# Side-chain swaps in a minibinder against a YybH family protein

The target was a YybH family protein from Alphaproteobacteria.

Target sequence: MRHGDATFNQGDAKTVASLYIDDAMLLPPTHDVIEGTAGIEQFFTGVIGSGATDHTLQPIRIVEDDDTVVAAARWTAKGKDQDGVATTFQGMATHVFEKQDDGSLKLGLHTFN

Starting binder: SSLELAKENAKEWFVGMRDYLIAGKEVSREAIKEIAKTLYKGILTDKEIDEMLEEAFKEVDEYYAKQQ

Folding the sequences together gives this model.
């Protein structure tokens, strides 16, 4: 389940947002819930614009049921800290994918910290 | 970060799962439990994880009971 990191690393927030369903929920390590692909595109535009690169996603656990796939993964990305020093960031992510009518997967929920 | 920050981040995860289920999305509670135990092993005990899951699921159930 490595759909998002290649697209993110190409710097294309619009294509990243297209991996989500229309009413998807994104929960970054803030207090806000971002709903919908327009808000998700805006979020990733900001992250990419801040210089975040080299995103990796390493699945730890995947659970599939009839209509969904739920994955826990470790993520990393390169960027700069508040002092401008090159830093590798990392954390844990949860992805809930919804199976589409054509058999493809799109993100319904993405939370990370 | 402190243990309190880690526990606060965990609470947000359970709230997010609650809100996703309240939105009417189909994801199994067993899948949510398996992922929670993976994510929070070493931060929360299994008992704490089960309690937070049961609280979140109770809130989902109460929400849909009011819709009837």
């Amino acid at each position: 389940m490595r759909h998002g990191d290649a697209t993110f690393n190409q710097g294309d927030a619009k294509t990243v947002a297209s991996l989500y369903i229309d009413d998807a929920m994104l929960l970054p390590p803030t207090h806000d819930v971002i709903e919908g692909t327009a808000g998700i595109e805006q979020f990733f535009t900001g992250v990419i614009g801040s210089g975040a690169t080299d995103h990796t996603l390493q699945p730890i656990r995947i659970v599939e049921d009839d209509d969904t796939v739920v994955a826990a993964a470790r993520w990393t990305a390169k960027g700069k800290d508040q002092d401008g020093v090159a830093t590798t960031f990392q954390g844990m992510a949860t992805h809930v994918f919804e199976k589409q009518d054509d058999g493809s997967l799109k993100l319904g929920l993405h939370t990370f910290n | 970060s402190s243990l309190e920050l880690a526990k606060e981040n965990a609470k947000e995860w359970f709230v997010g799962m609650r809100d996703y289920l309240i939105a009417g999305k189909e994801v199994s509670r067993e899948a949510i439990k398996e992922i929670a135990k993976t994510l929070y092993k070493g931060i929360l005990t299994d008992k704490e994880i089960d309690e937070m899951l049961e609280e979140a699921f109770k809130e989902v159930d109460e929400y849909y009971a009011k819709q009837q």

All structures and effects described here are unverified predictions from a structural model, not measurements.

## The first helix and its neighbours

Step 1 was N9D, in the binder's first helix, where N9 only grazed target N113. In terms of predicted binding, the swap was neither a gain nor a loss relative to the starting design, which remained the parent. D9 grazed N113 just as lightly, so the added charge probably had little to act on.

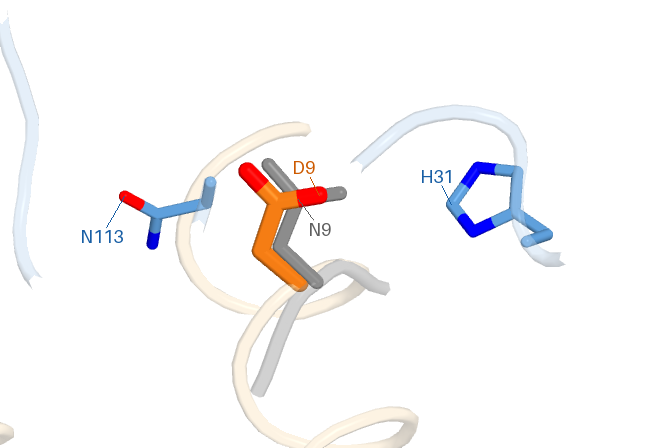
N9D near target H31 and N113, with the old side chain in gray, the new one in orange and target residues in blue. Each close-up shows one of several predicted models, with close polar atoms joined by dashes; the text follows the consensus of the predictions, so the two can differ.

Step 2 was A23K, near the end of the same helix, where the alanine had no lasting contact with the target. The predicted consequence was stronger binding, and this design became the parent. K23 formed a salt bridge with target D23, hydrogen-bonded to its backbone and lay against target M25. Binder K25 also gained a salt bridge to target E98, and binder V27 reached target T68. Lysine likely suited the spot because its long stem could cover methionine while its charged tip met the aspartate.

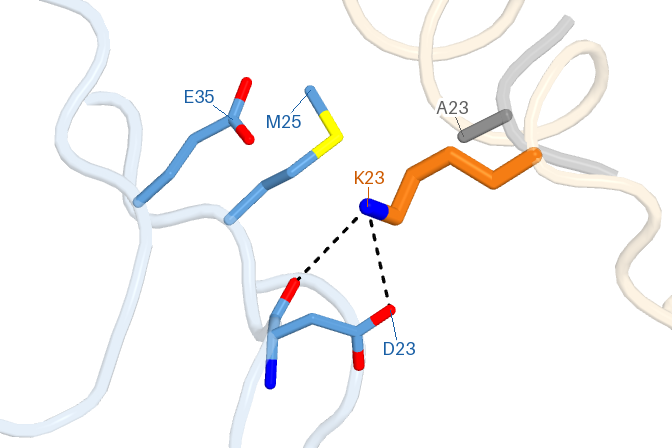
A23K with target D23, M25 and E35.

Step 3 combined W13H, K25H and I35M. W13 had hydrogen-bonded to target T94, loop residue K25 had paired with target D23 and E98, and I35, in the second helix, had rested on target R61, V63, V70, A71 and A72. With these swaps, the modelled binder gripped the target far worse. H13 turned to target L27 and T111, H25 kept only a hydrogen bond to D23, and M35 lost V63. Binder S28 also let go of target D65. Losing the salt bridges and altering the nonpolar fit could both have contributed.

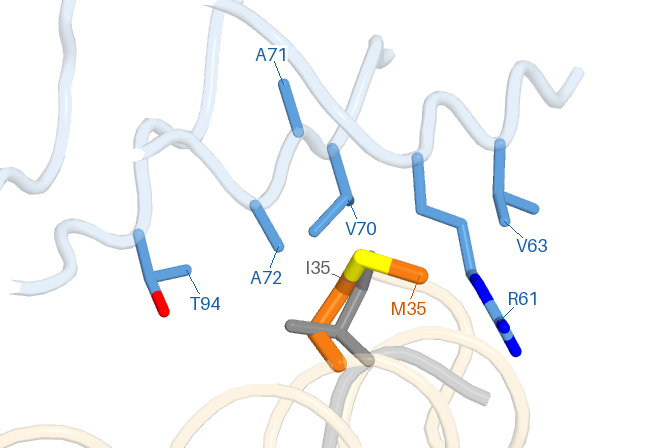
I35M with target R61, V63, V70, A71, A72 and T94.

Step 4 was K23H, replacing the lysine that touched target D23 and M25. The swap was expected to weaken binding. H23 still lay against M25 but lost both the salt bridge and the backbone hydrogen bond to D23. Histidine is shorter and mostly uncharged, which suggested that lysine's value lay in its reach and charge.

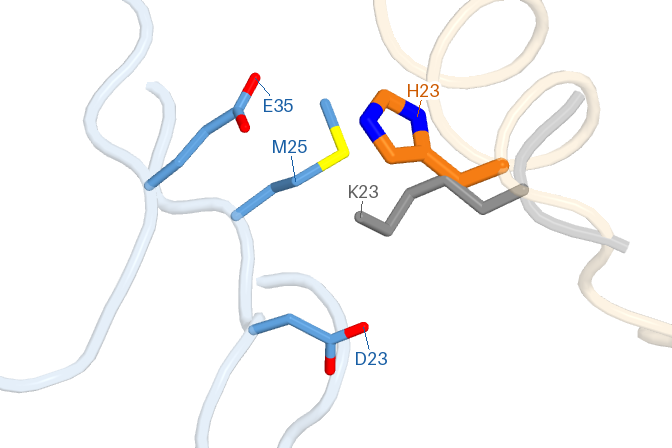
K23H with target D23, M25 and E35.

## The second helix and the connecting loop

Step 5 made E12D, A31I and I35K. E12 had hydrogen-bonded to target H31, A31 had touched target V63, and I35 had covered the strand surface around target V70 and A72. In terms of predicted binding, the set was a large step backward from the parent. No reliable bound arrangement emerged, leaving no new contacts to read. A charge on that largely nonpolar surface was a plausible cause, though extra bulk at binder position 31 or the shorter acid at 12 may also have mattered.

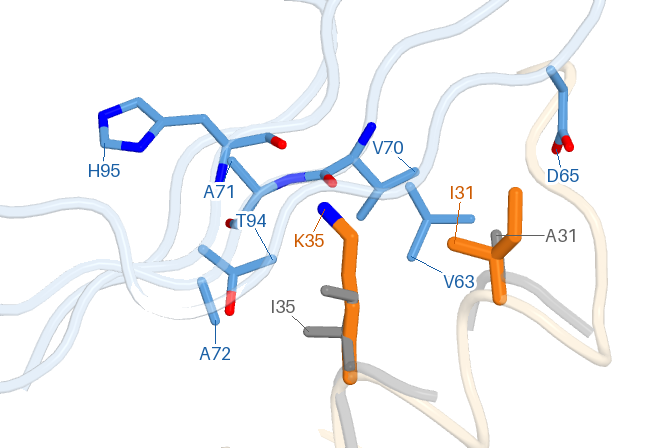
I35K and A31I, laid onto the parent's pose, with target V63, D65, V70, A72 and T94.

Step 6 brought V27M, A31K and T38Y together. Loop residue V27 had sat on target T68 and V96, A31 on target V63, and T38 on target I60 and R61. The computed consequence was much weaker binding. The binder shifted: M27 kept only T68, K31 paired with target D65, and Y38 lay on R61 and V63. The hydrogen bonds from binder W13 to target T94 and from binder S28 to D65 disappeared. All the replacements were larger, so crowding may have outweighed the new salt bridge.

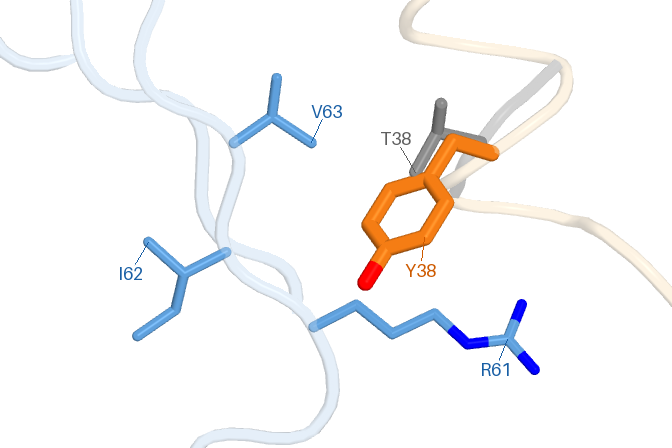
T38Y with target R61, I62 and V63, the old binder laid onto the new pose.

Step 7 comprised E12T, Y20W and I35Y. E12 had touched target H31 and I35 the patch around target V70, while Y20 had nestled among target M25, V96, G108 and L109 and hydrogen-bonded to E98. With these swaps, the binder was predicted to grip far worse. It docked differently, with T12 on target Q58, W20 on target I60 to I62, and Y35 on target I62, A71 and F97. The bigger rings may not have fitted the original sites, although neither was tested alone.

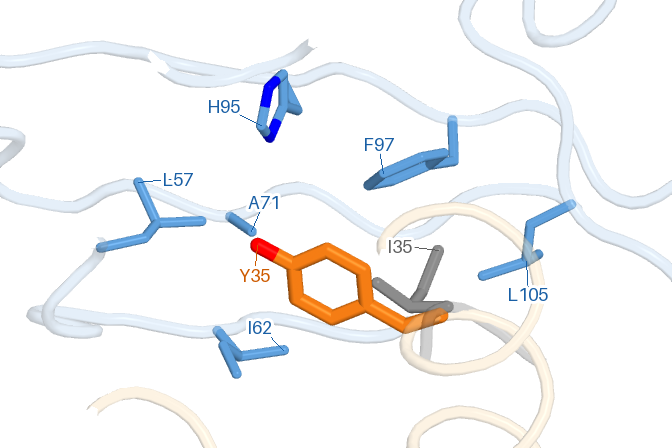
I35Y with target I62, A71, H95 and F97, the old binder laid onto the new pose.

Step 8 tried N9D again, now alongside K23, in a parent whose N9 had no persistent target contact. The swap was expected to leave binding as it was, and it was not kept. D9 settled against target N113, while binder E12 lost its hydrogen bond to target H31, perhaps an even trade.

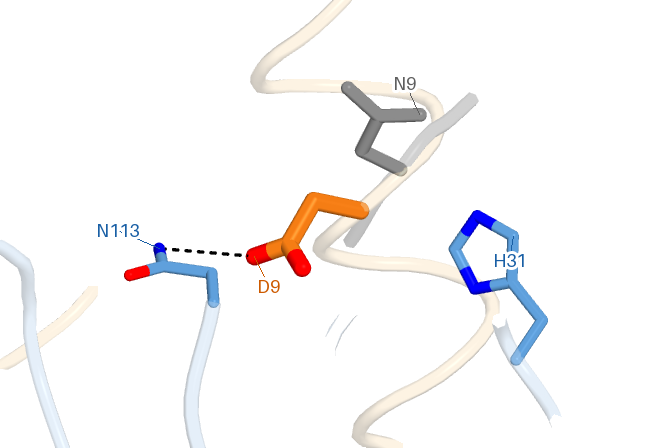
N9D with target H31 and N113.

Step 9 made K25E, V27I and I35P. K25 had bridged target D23 and E98, V27 had touched target T68 and V96, and I35 had lain over the strands around target V70. In terms of modelled binding, this was a step backward from the parent. The binder took up another position, with E25 making no stable contact, I27 on target I62, and P35 on target F97 and L105. Glutamate would be repelled by the lysine's acidic partners, and proline tends to disrupt helices, so either could have dislodged it.

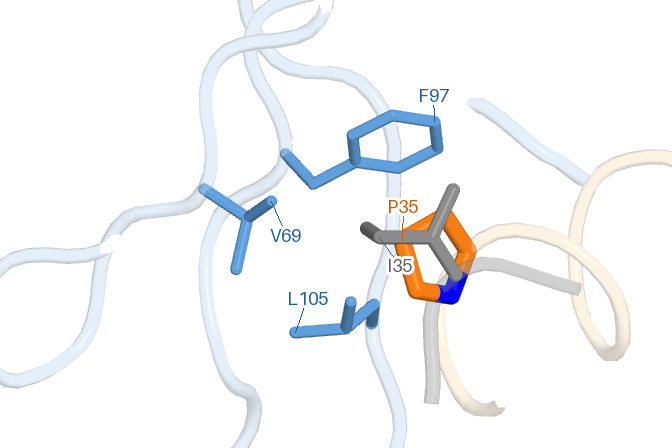
I35P with target V69, F97 and L105, the old binder laid onto the new pose.

## Around target H31 and the central strands

Step 10 was G16R, at a first-helix glycine that only brushed target M25 and L27. The predicted consequence was preserved binding, and the parent stayed. R16 lay along L27 and hydrogen-bonded to target T111 and the backbones of target L27 and P28. These contacts did not explain the flat result, although removing water from arginine and fixing it in place may have cost as much as they gave.

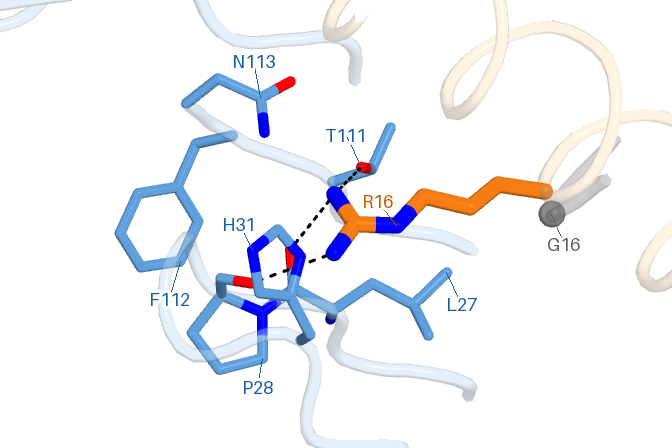
G16R with target L27, P28, H31 and T111.

Step 11 combined E12A, M17F and T38V. E12 had hydrogen-bonded to target H31, M17 had touched only target L109, and T38 had rested on target I60 and R61. With these swaps, the modelled binder gripped the target better, and it became the new parent. F17 spread across target T94, V96 and L109, and V38 stayed on R61. A12 still touched H31, whose hydrogen bond now came from binder N9. Wider nonpolar coverage by phenylalanine was an attractive explanation, but none of the swaps was isolated.

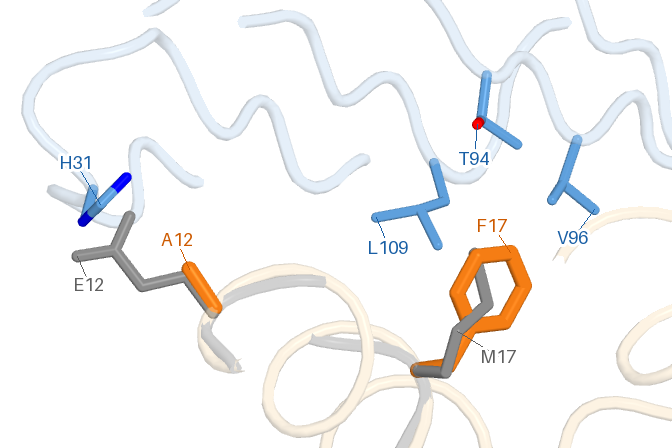
M17F and E12A with target H31, T94, V96 and L109.

Step 12 made E8Y, N9I and L39I. E8 had only skimmed target H31, N9 had hydrogen-bonded to it and touched target N113, and L39, in the second helix, had sat on target A72 and M92. The set was expected to weaken binding greatly. The model found no dependable pose. Isoleucine could not have made N9's hydrogen bond, and its branching may have fitted poorly at position 39, but the cause remained unresolved.

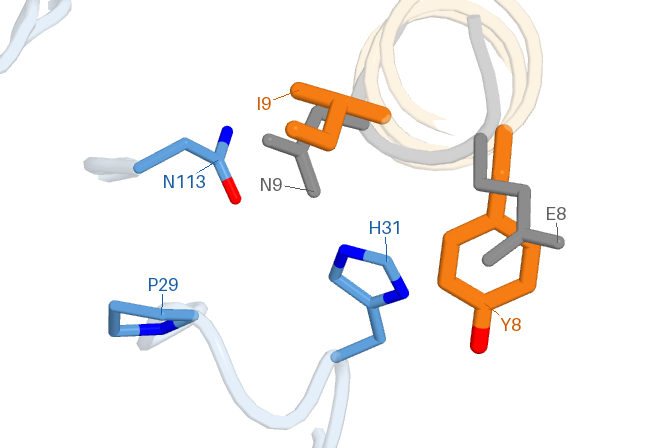
N9I and E8Y, laid onto the parent's pose, with target P29, H31 and N113.

Step 13 joined N9V, A12L and K23R. N9 had contacted target H31 and N113, A12 had touched H31, and K23 had held target D23 and M25. In terms of predicted binding, the result was a long step backward from the parent. The binder moved, placing V9 on target H55, L12 on target T56 and R23 at the backbone of target P59. Nonpolar bulk beside H31 may have driven this, so the step did not show how arginine alone would fare.

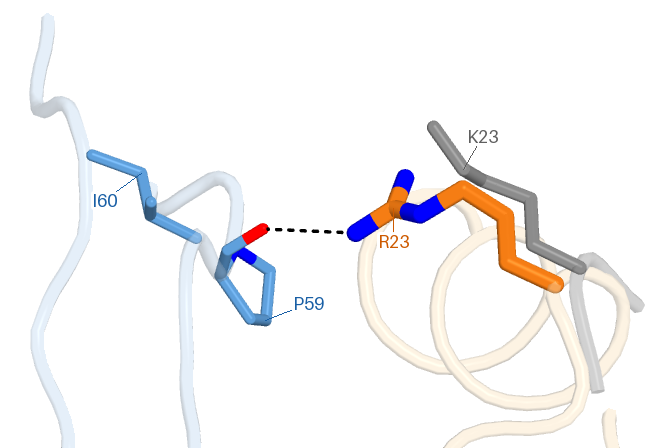
K23R with target P59 and I60, the old binder laid onto the new pose.

## The acidic edge and the surface beside it

Step 14 made K25R, E26D and I35K. K25 had paired with target D23 and E98, E26 had scarcely reached target T68, and I35 had covered target R61, V63, V70 and A72. The computed consequence was sharply weakened binding. No trustworthy complex formed. Both loop swaps conserved charge, so suspicion fell on I35K, which was shared with step 5 and would put a positive charge on nonpolar residues near R61.

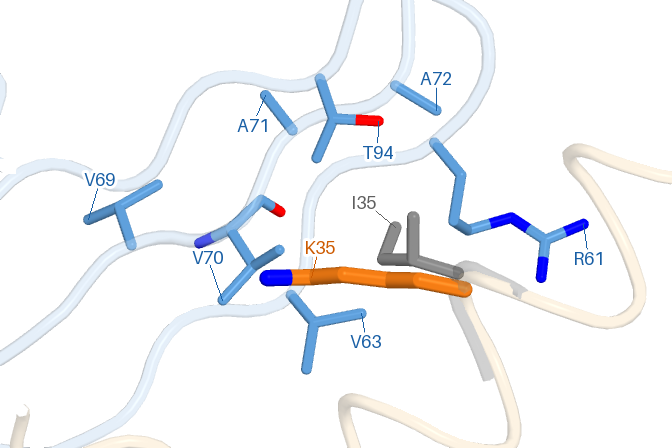
I35K, laid onto the parent's pose, with target R61, V63, V70 and A72.

Step 15 was Y20V alone, removing the ring that lay among target M25, V96, G108 and L109 and the hydroxyl that bonded to target E98. With this swap, the binder was predicted to grip far worse. V20 touched M25, L109 and target V33, but no longer V96, G108 or E98. Binder F17 also lost V96, and binder K23 lost its bond to the backbone of target D23. Tyrosine probably both filled this site and held its neighbours in register.

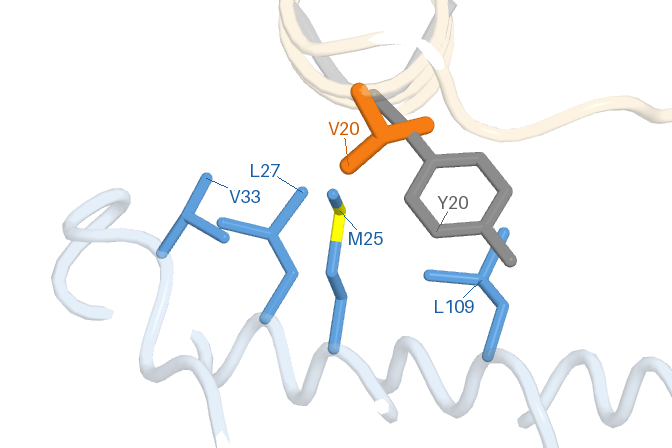
Y20V with target M25, L27, V33 and L109, the old binder laid onto the new pose.

Step 16 combined Y20W, E26R and V38I. Y20 had occupied the site between target M25 and E98, E26 had grazed target T68, and V38 had touched target R61. The swaps were expected to weaken binding. W20 kept M25 and target G108 and L109, but lost target V96 and the bond to E98, and binder K23 lost its salt bridge to target D23. R26 hardly engaged the target, and I38 remained on R61. Together with Y20V, this suggested that the site favored tyrosine's shape and hydroxyl over sheer size.

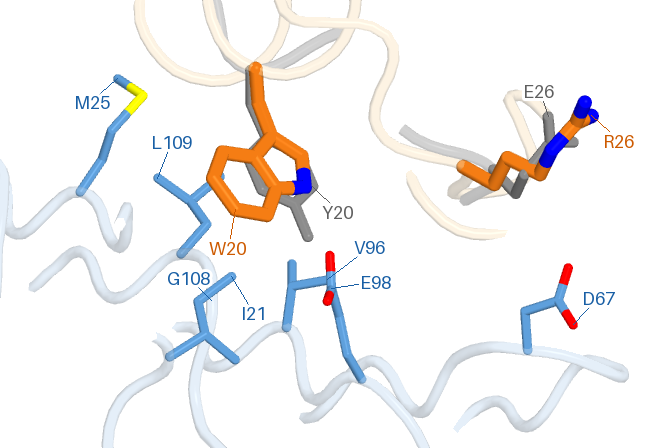
Y20W and E26R with target M25, D67, V96, E98, G108 and L109.

## Contacts with the target's loops

Step 17 made N9H, A12S and S28L. N9 and A12 had both contacted target H31, while loop residue S28 had hydrogen-bonded to target D65 through side chain and backbone. In terms of modelled binding, the set fell far behind the parent. It yielded no convincing pose. Leucine lacks serine's hydroxyl and may have disrupted the hold on D65, though the changes beside H31 could not be ruled out.

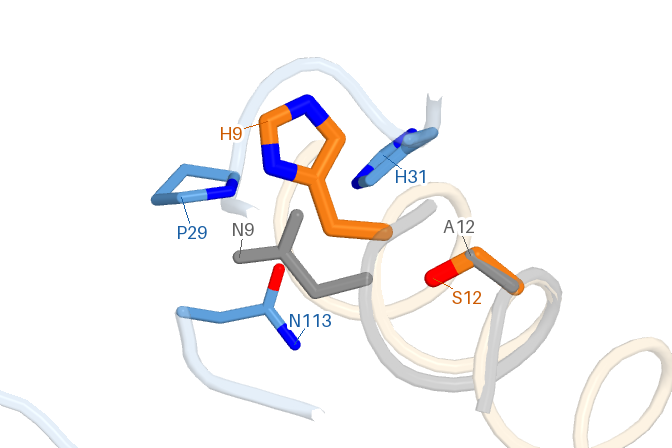
N9H and A12S, laid onto the parent's pose, with target P29, H31 and N113.

Step 18 comprised F17Y, S28D and L39V. F17 had covered target T94, V96 and L109, S28 had bonded to target D65, and L39 had lain on target A72 and M92. The predicted consequence was weakened binding. Y17 kept only L109, D28 put a negative charge next to D65, and V39 retained both of leucine's partners. Binder W13 also lost its bond to T94. Charge repulsion and a hydroxyl ill suited to the nonpolar patch were both plausible causes.

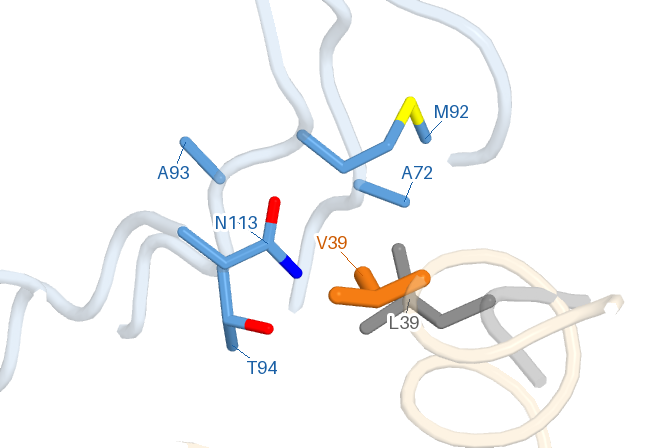
L39V with target A72, M92, A93, T94 and N113.

Step 19 returned to N9D, in a parent whose N9 hydrogen-bonded to target H31 and touched target N113. With this swap, the modelled binder gripped about the same, and the parent was retained. D9 made the same contacts, probably because aspartate shares asparagine's shape and can also accept a hydrogen bond.

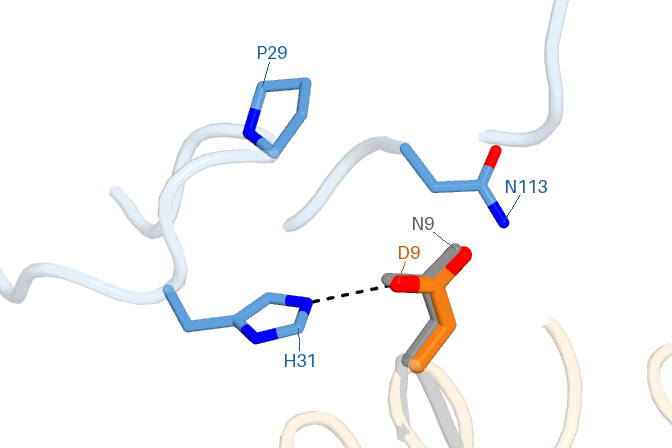
N9D with target P29, H31 and N113.

## What the target wants from a binder

The best design came from step 11 and carried E12A, M17F, A23K and T38V. It was predicted to bind far better than the start, with a confidently modelled interface.

Final binder: SSLELAKENAKAWFVGFRDYLIKGKEVSREAIKEIAKVLYKGILTDKEIDEMLEEAFKEVDEYYAKQQ

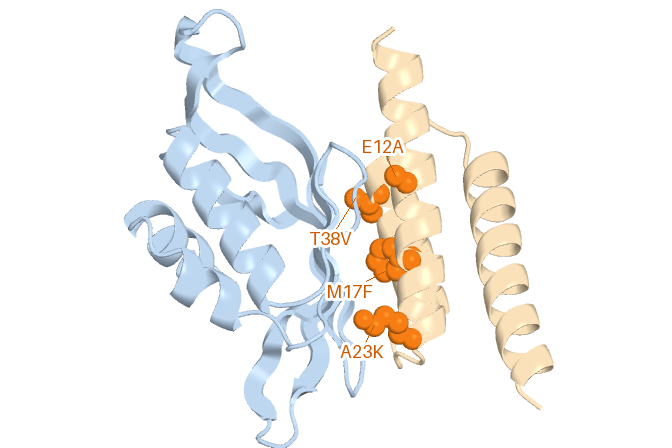
The whole final complex, with the target in pale blue, the binder in pale orange and the side chains that differ from the start as orange spheres.

The predictions favored a nonpolar core over the target's strands, edged by polar contacts. The clearest single-swap evidence supported tyrosine at binder position 20, reaching from target M25 and L109 to E98, and lysine at 23, meeting target D23.

The remaining preferences came from combined swaps and were less certain. Among the nonpolar contacts, the models favored F17 over target V96 and L109, with W13 bonded to target T94. They also favored V27 on target T68 and V96, a small A31 on target V63, I35 across target V63, V70 and A72, V38 on target R61, and L39 on target A72 and M92. At the edges they favored K25 between target D23 and E98, S28 at target D65, and a small A12 beside target H31. Binder position 9 accepted asparagine or aspartate about equally.

The predictions argued against shrinking or enlarging Y20, replacing I35, adding bulk at binder position 31, and putting acids at binder positions 25 or 28, where they would face the target's own. Extra hydrogen bonds, as with G16R, did not by themselves improve predicted binding.